Designing a nanobody against a Nocardiopsis NTP pyrophosphatase

Our target is a non-canonical NTP hydrolase from Nocardiopsis, possibly just one domain of it: MPNPDTPTPEVVAELFARMGIDDQGPRECIAFLAEEVGELAKATRTGDLPGVAEEIGDVGILLHRIALLHGIDLDEAVRAKADLRRARYDAEHAEG

Our starting binder is this nanobody: QVQLVESGGGLVQAGGSLRLSCAASESISSFYYMGWFRQAPGPEREFVATISISDGTTYYRNSVKGRFTISRDNAKNTVYLQMNNMKPEDTAVYYCAATRRLSGLWPESYAYWGQGTQVTVSS

In silico complex, binder last:
Amino acid sequence: MPNPDTPTPEVVAELFARMGIDDQGPRECIAFLAEEVGELAKATRTGDLPGVAEEIGDVGILLHRIALLHGIDLDEAVRAKADLRRARYDAEHAEG
Amino acid sequence: QVQLVESGGGLVQAGGSLRLSCAASESISSFYYMGWFRQAPGPEREFVATISISDGTTYYRNSVKGRFTISRDNAKNTVYLQMNNMKPEDTAVYYCAATRRLSGLWPESYAYWGQGTQVTVSS
């Protein structure tokens, strides 16, 4: 039974191993990510809401895979970047 | 409409070679990817290899790297799978597939499928 608390990077790593494609490197995965972003853009433009959800999932899978291949935790990276952007915004507006 | 016809399957001894062909009924340059999938006794088709038709970039399942080679001949509207050093676990029905989507990694992205050709590797 899948554990709903399993961290997303582990889910993605297991998927790639199960499919036998875990030997795909970062360059291949970035190309696949770009393709899924194109599919997401098409689904968004055409108002295909189920398609948007599917492509968001595929984009997420590939982005997590690329992060994993570089030893980066995606959630940590996003949170750290968001903190930096908030701090910059606050500093710019502290004189108002 | 688009038809994909596989040929070249058969019986081979372990260590042997086979070459599969997939002839398309129209120019293969209309596809982004063409590839091969296989289904052993059991529930799921598994990815074997795919090739980007525009630039020839190839992708392989880990277990076939170095043994299998996918290639294309745009003039003949045909894609090939050269299978060398075959093993009993390669036994399966092999399906040719094609897609006009930019996404070549996932089997659900492939809209066009052949009927399949049986490959049996005896030990």

Every structure and outcome here is a computational prediction, and nothing is measured. Residues are numbered sequentially along each chain, without antibody numbering.

On the target, the site combines hydrophobic residues, including L15, M19, F32, I61 and L62, with acidic ones, including E35, E36, E39, E55 and D58. Beside them runs a loop from G20 to Q24. The nanobody meets that loop with its framework and the helices mainly with CDR3.

Substitutions always belong to the binder. We compare each candidate with the baseline, the best design so far.

Candidate 1. When G104F/W106H is applied to CDR3, binding is predicted to weaken. In the baseline, G104 just grazes target E35, while W106 rests against L15, M19 and I61 and hydrogen-bonds to E36. The variant yields no reliable pose. Added bulk at 104 or the smaller ring at 106 could be responsible.

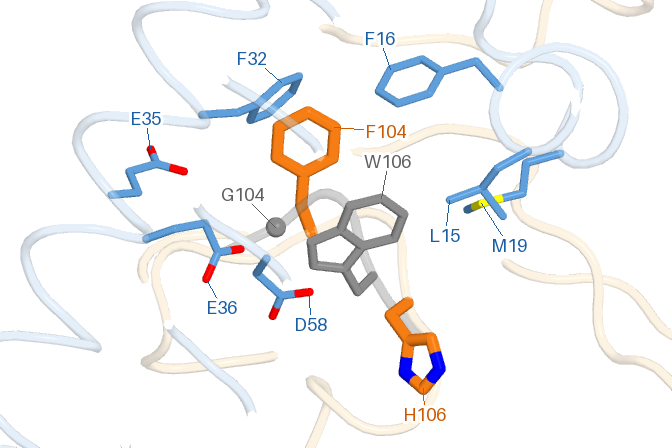
G104F/W106H overlaid on the earlier pose near M19, E35 and E36, with old side chains gray, new ones orange and target residues blue. Dashes in these pictures mark polar contacts in a single prediction; some don't hold up in repeat predictions, and the text doesn't count them.

Candidate 2. In the L102F variant, the binder's modelled hold is essentially unchanged. Like leucine, phenylalanine lies against target E35 and makes a backbone hydrogen bond to E39. The ring finds no new partner, and we keep leucine.

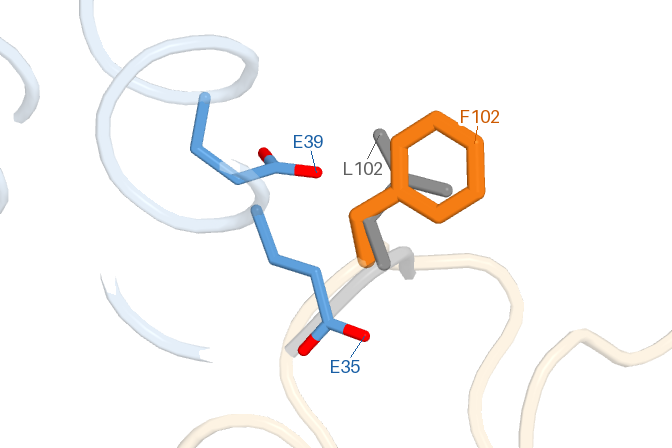
L102F beside target E35 and E39.

Candidate 3. Next comes L102I/S109H, and predicted binding improves. Residue 102 shifts its packing from target E35 to G38 and E39, keeping its backbone bond. H109 hydrogen-bonds to E54, where serine had no steady partner. Binder S103 also gains contact with E39, and binder L105 with L62. We cannot divide the credit here, and both substitutions enter the baseline.

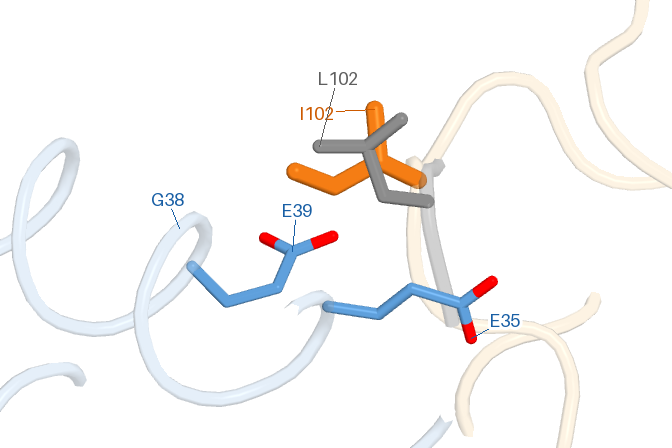
L102I with target E35, G38 and E39.

Candidate 4. In silico, the affinity of R101N/S103R falls far below the baseline, and no dependable pose emerges. R101 had formed salt bridges with target E39, E54 and E55, and S103 hydrogen bonds with E36 and E39. Net charge is conserved, so the placement of that charge, or the room available at 103, probably matters.

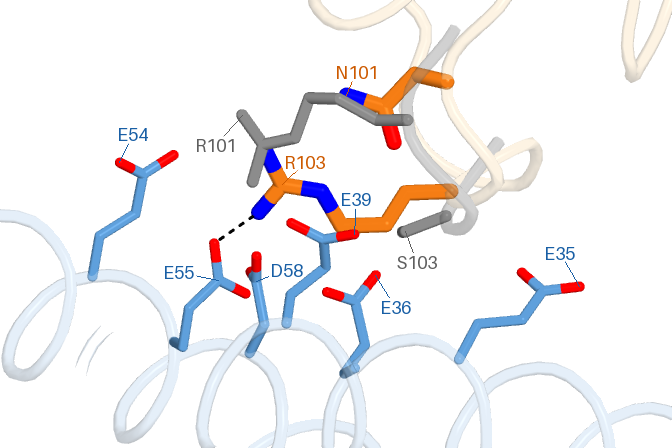
R101N/S103R among target E36, E39, E54 and E55.

Candidate 5. With W106M, the expected grip weakens sharply. Tryptophan had covered target L15, M19, D58 and I61, with hydrogen bonds to E36 and D58. Methionine is hydrophobic too, but lacks the broad ring and its NH donor, which may be why the complex cannot be placed with confidence.

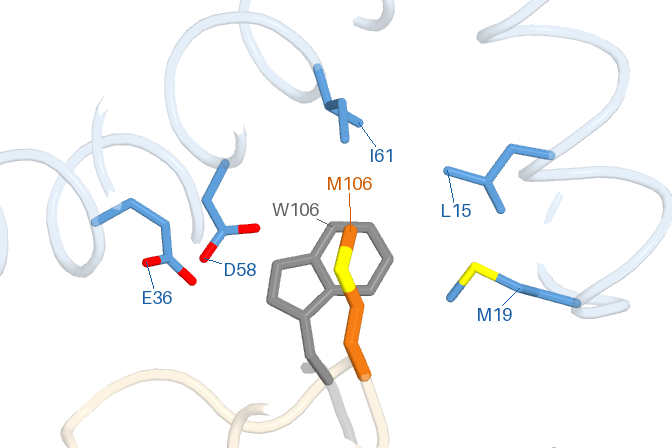
W106M near target L15, M19, E36, D58 and I61.

Candidate 6. In the H109R variant, the predicted hold is stronger. Histidine's hydrogen bond to target E54 gives way to salt bridges with E36, E55 and D58, although binder R101 lets go of E54. A long, dependably positive side chain seems well suited to this acidic cluster. R109 joins the baseline.

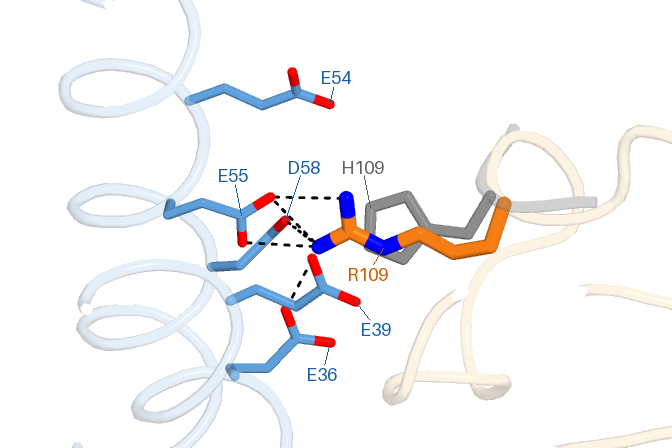
H109R with target E36, E54, E55 and D58.

Candidate 7. Now take G104E: computed binding worsens. Where glycine hardly met the target, glutamate leans on F32 and makes a backbone hydrogen bond to E35. But it also brings its negative charge close to E35, and binder S103 loses E39. Repulsion plausibly outweighs the added contact.

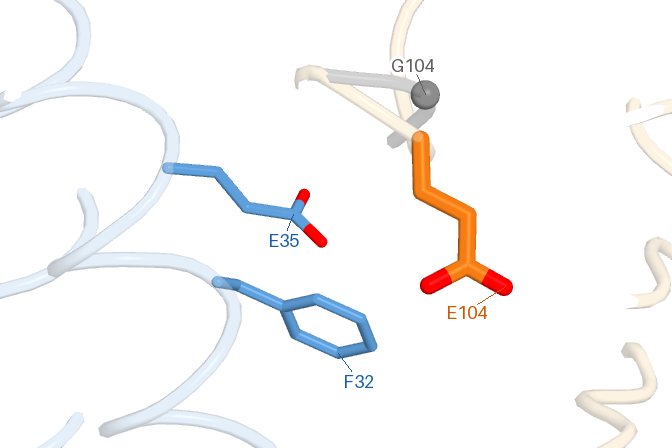
G104E beside target F32 and E35.

Candidate 8. The modelled affinity of L105T declines relative to the baseline. Leucine had nestled against target F32 and L62, whereas threonine merely brushes F32, E35 and E36. This shorter, more polar side chain apparently leaves the hydrophobic patch poorly covered.

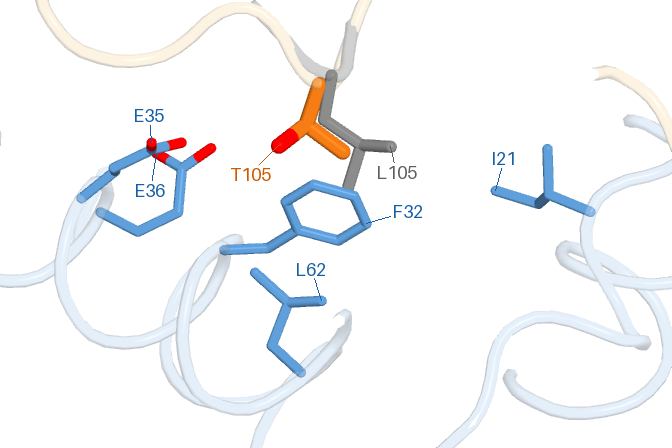
L105T near target F32, E35, E36 and L62.

Candidate 9. When we apply R101T/R109N, predicted binding deteriorates severely, leaving no trustworthy pose. Together these arginines had paired with target E36, E39, E55 and D58. Neutral replacements cannot form salt bridges, a likely explanation, though we cannot separate their effects.

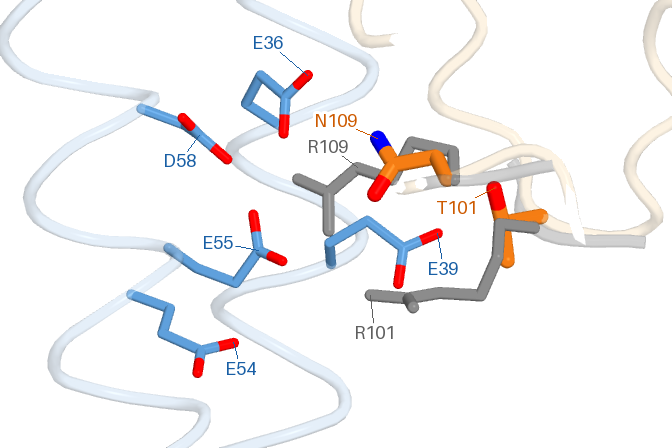
R101T/R109N facing target E36, E39, E55 and D58.

Candidate 10. In the I102L variant, the computed hold is weaker. Leucine keeps isoleucine's contacts with target G38 and E39, but neighbouring S103 no longer packs against E39. The contacts explain little, yet this reversal shows that isoleucine itself contributes, perhaps because branching near the backbone steadies the loop.

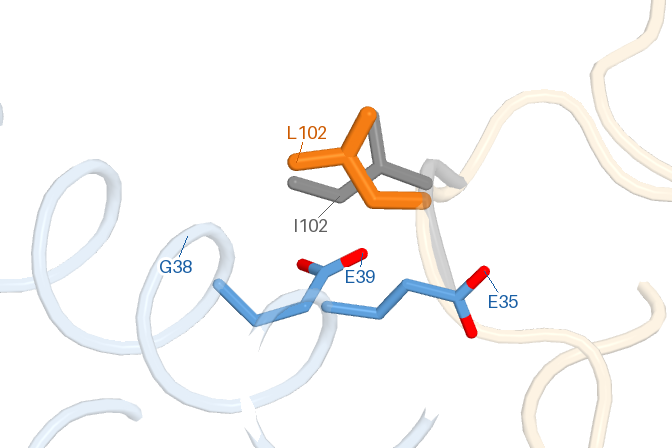
I102L with target E35, G38 and E39.

Candidate 11. For I102V/S103N, predicted binding worsens. Valine trades target G38 for E35, and asparagine keeps a hydrogen bond to E36 while reaching F32 and E35. Both positions lose their backbone bonds to E39. Binder L105 also leaves L62, and W106 loses its hydrogen bond to D58, suggesting that the loop sits less well.

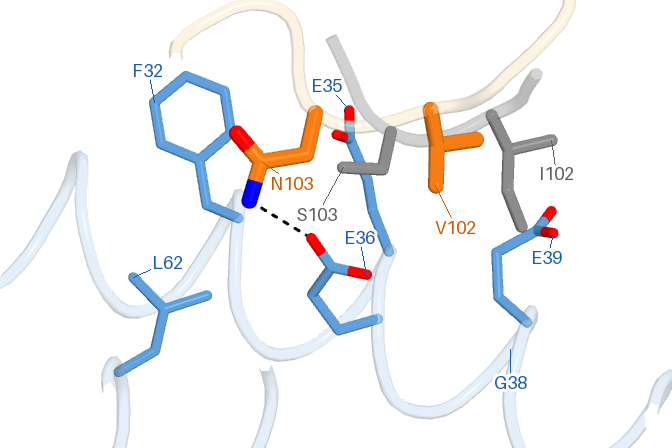
I102V/S103N near target F32, E35, E36 and E39.

Candidate 12. In silico, Y59M in CDR2 improves affinity over the baseline. Tyrosine lay against target E28 and F32; methionine keeps F32 and reaches Q24 instead of E28. Binder Y60 gives up its backbone bond to Q24, but the flexible side chain may fit this spot better. We carry M59 forward.

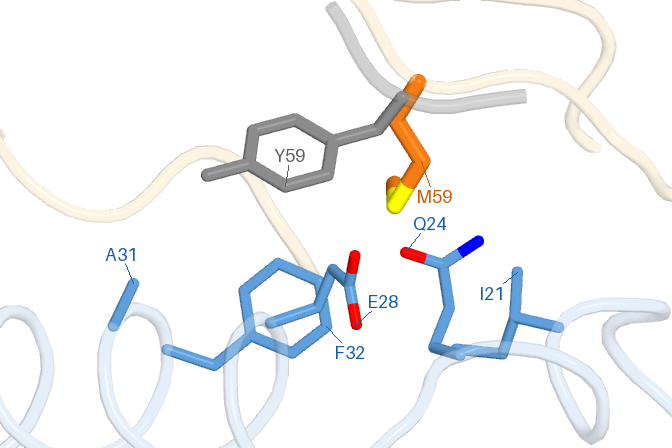
Y59M with target Q24, E28 and F32.

Candidate 13. With I102V alone, modelled binding stays about the same. Valine touches target E35 in place of G38, and this time the backbone bond to E39 survives. Like isoleucine, it branches near the backbone. That points to S103N as the likelier problem in candidate 11, although the baseline has since changed. I102 stays.

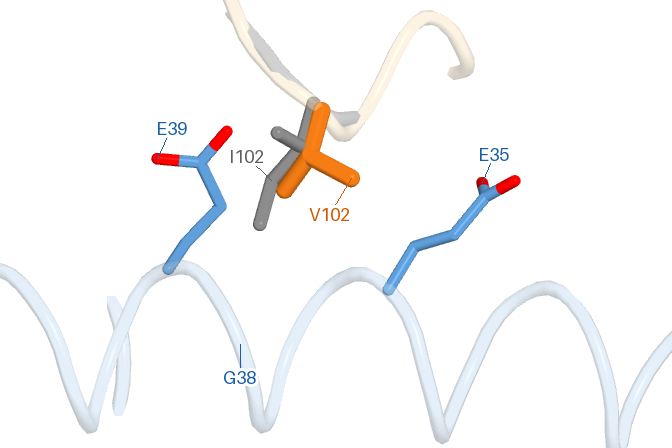
I102V beside target E35, G38 and E39.

Candidate 14. In the L105I/W106I variant, the predicted hold is far weaker, with no convincing pose. The original pair had covered target L15, M19, F32, I61 and L62, with tryptophan also bonding to E36 and D58. Both replacements are hydrophobic, so hydrophobicity alone appears insufficient.

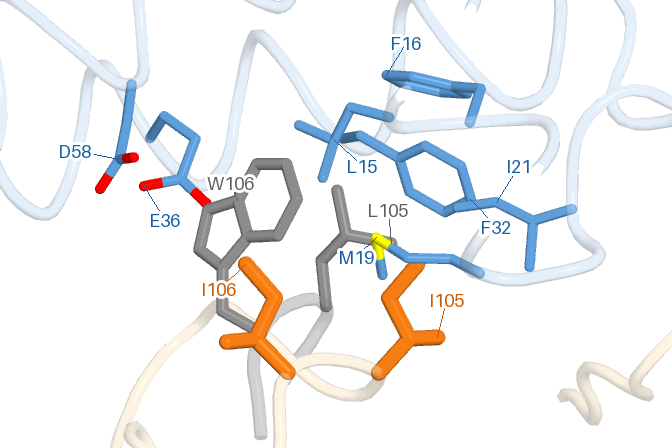
L105I/W106I overlaid on the earlier pose near target L15, M19, F32 and D58.

Candidate 15. We turn to R101P/I102L, where computed binding drops steeply and the pose becomes uncertain. Proline cannot replace arginine's salt bridges to target E39 and E55, and it constrains the backbone beside residue 102's bond to E39. I102L was already unfavorable alone, so proline probably compounds the loss.

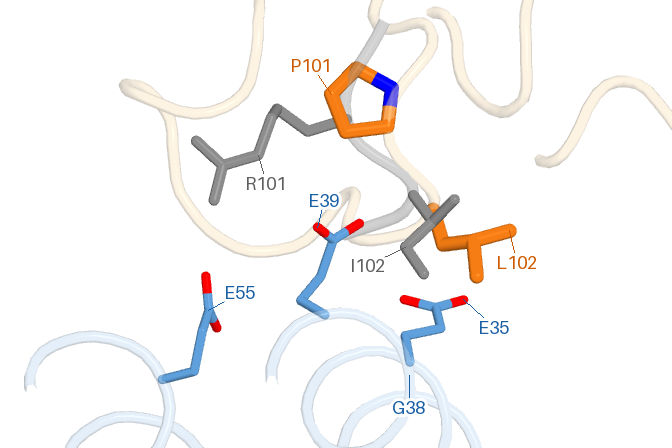
R101P/I102L near target G38, E39 and E55.

Candidate 16. The predicted affinity of W106Y slips below the baseline. Tyrosine still touches target M19 and D58, but loses L15, I61, L62 and the hydrogen bonds to E36 and D58. It fares less badly than methionine did, suggesting that an aromatic ring supplies part of what tryptophan offers.

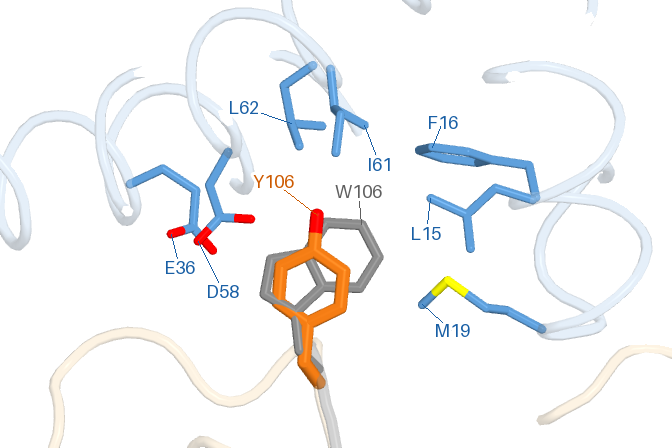
W106Y among target L15, M19, D58, I61 and L62.

Candidate 17. When Y32N is applied to CDR1, binding is expected to strengthen. Neither residue steadily touches the target. Elsewhere, binder I102 gains packing on E35 and R109 on E39, while S103 loses its packing on E39. The contacts give no direct explanation, though an indirect effect on CDR3 is possible. N32 enters the baseline.

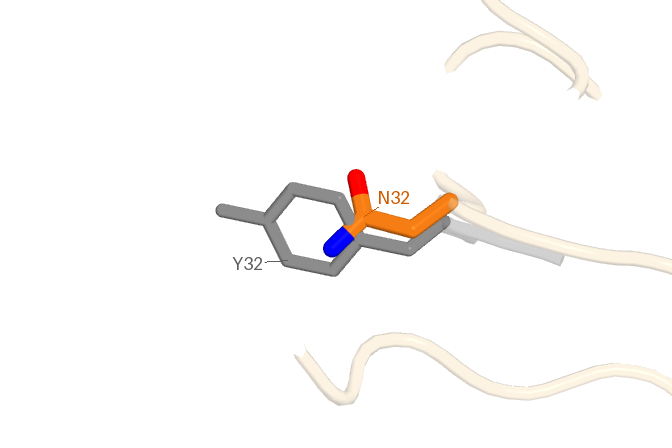
Y32N, with no target residue close enough to draw.

Candidate 18. In the L105N variant, the modelled hold is much weaker. Asparagine keeps target F32 and adds a hydrogen bond to E36, but both it and binder W106 lose L62. As with threonine, a polar group seems a poor exchange for leucine's hydrophobic packing.

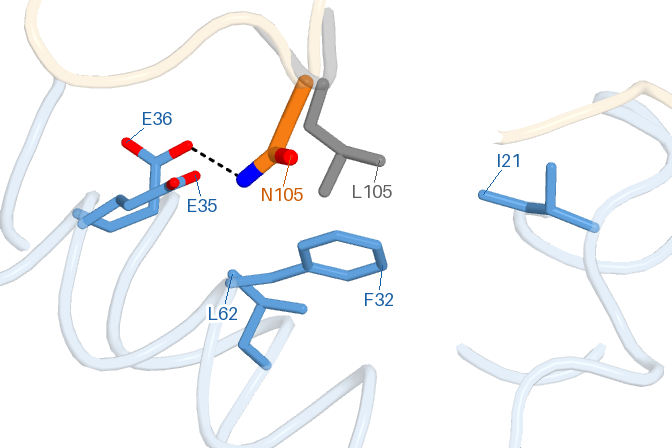
L105N near target F32, E36 and L62.

Candidate 19. With the reversal M59Y, predicted binding worsens. Tyrosine returns from target Q24 to E28, keeping F32, and binder Y60 regains its backbone bond to Q24. However, W106 loses contact with L62. The result agrees with candidate 12, and we keep methionine.

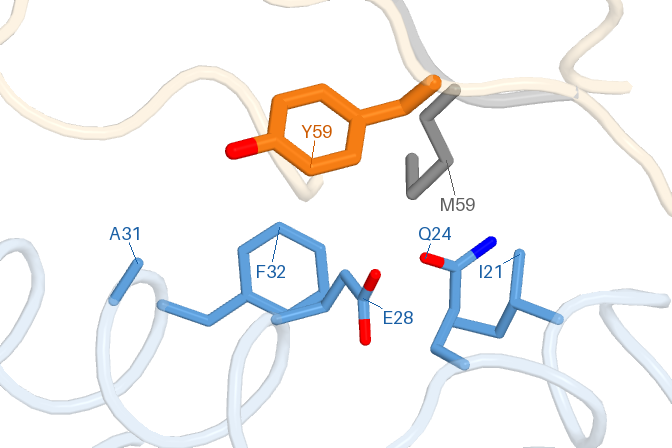
M59Y with target Q24, E28 and F32.

The best design overall is candidate 17, which carries Y32N/Y59M/L102I/S109R. It has a confidently modelled interface and is predicted to bind far better than the start.

Its sequence is: QVQLVESGGGLVQAGGSLRLSCAASESISSFNYMGWFRQAPGPEREFVATISISDGTTMYRNSVKGRFTISRDNAKNTVYLQMNNMKPEDTAVYYCAATRRISGLWPERYAYWGQGTQVTVSS

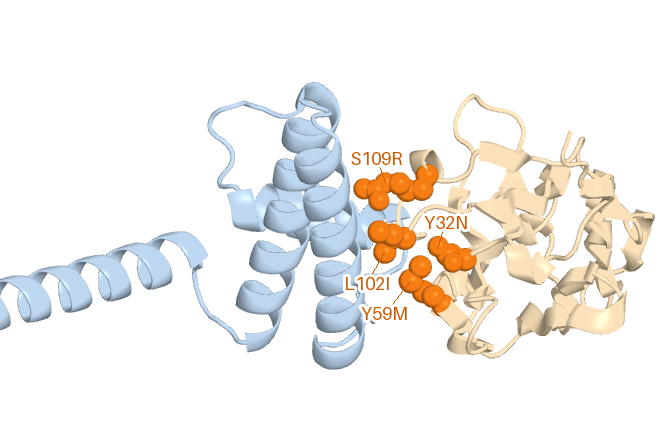
The final complex, with the target pale blue, the binder pale orange and side chains that differ from the start as orange spheres.

So what does this target want? The predictions favor a hydrophobic anchor flanked by positive charge. Binder W106 covers target L15, M19, I61 and L62 while bonding to E36 and D58, and L105 covers F32 and L62. Arginines at binder 101 and 109 answer the acidic cluster of E36, E39, E55 and D58, though 101 was never changed alone. Between them, the models prefer isoleucine or valine at 102, serine at 103 and glycine at 104, with backbone bonds to target E39 intact.

Outside CDR3, they favor methionine at 59 and, for unclear reasons, asparagine at 32. Binder Y33 holds target E35, and framework residues F47, R61, N62 and K65 hold M19 through D23, all untested by substitution.

The predictions argue against shrinking W106, making 105 polar, removing the arginines or placing an acid at 104. On this surface, an extra hydrogen bond does not appear to repay lost hydrophobic packing or a clash of like charges.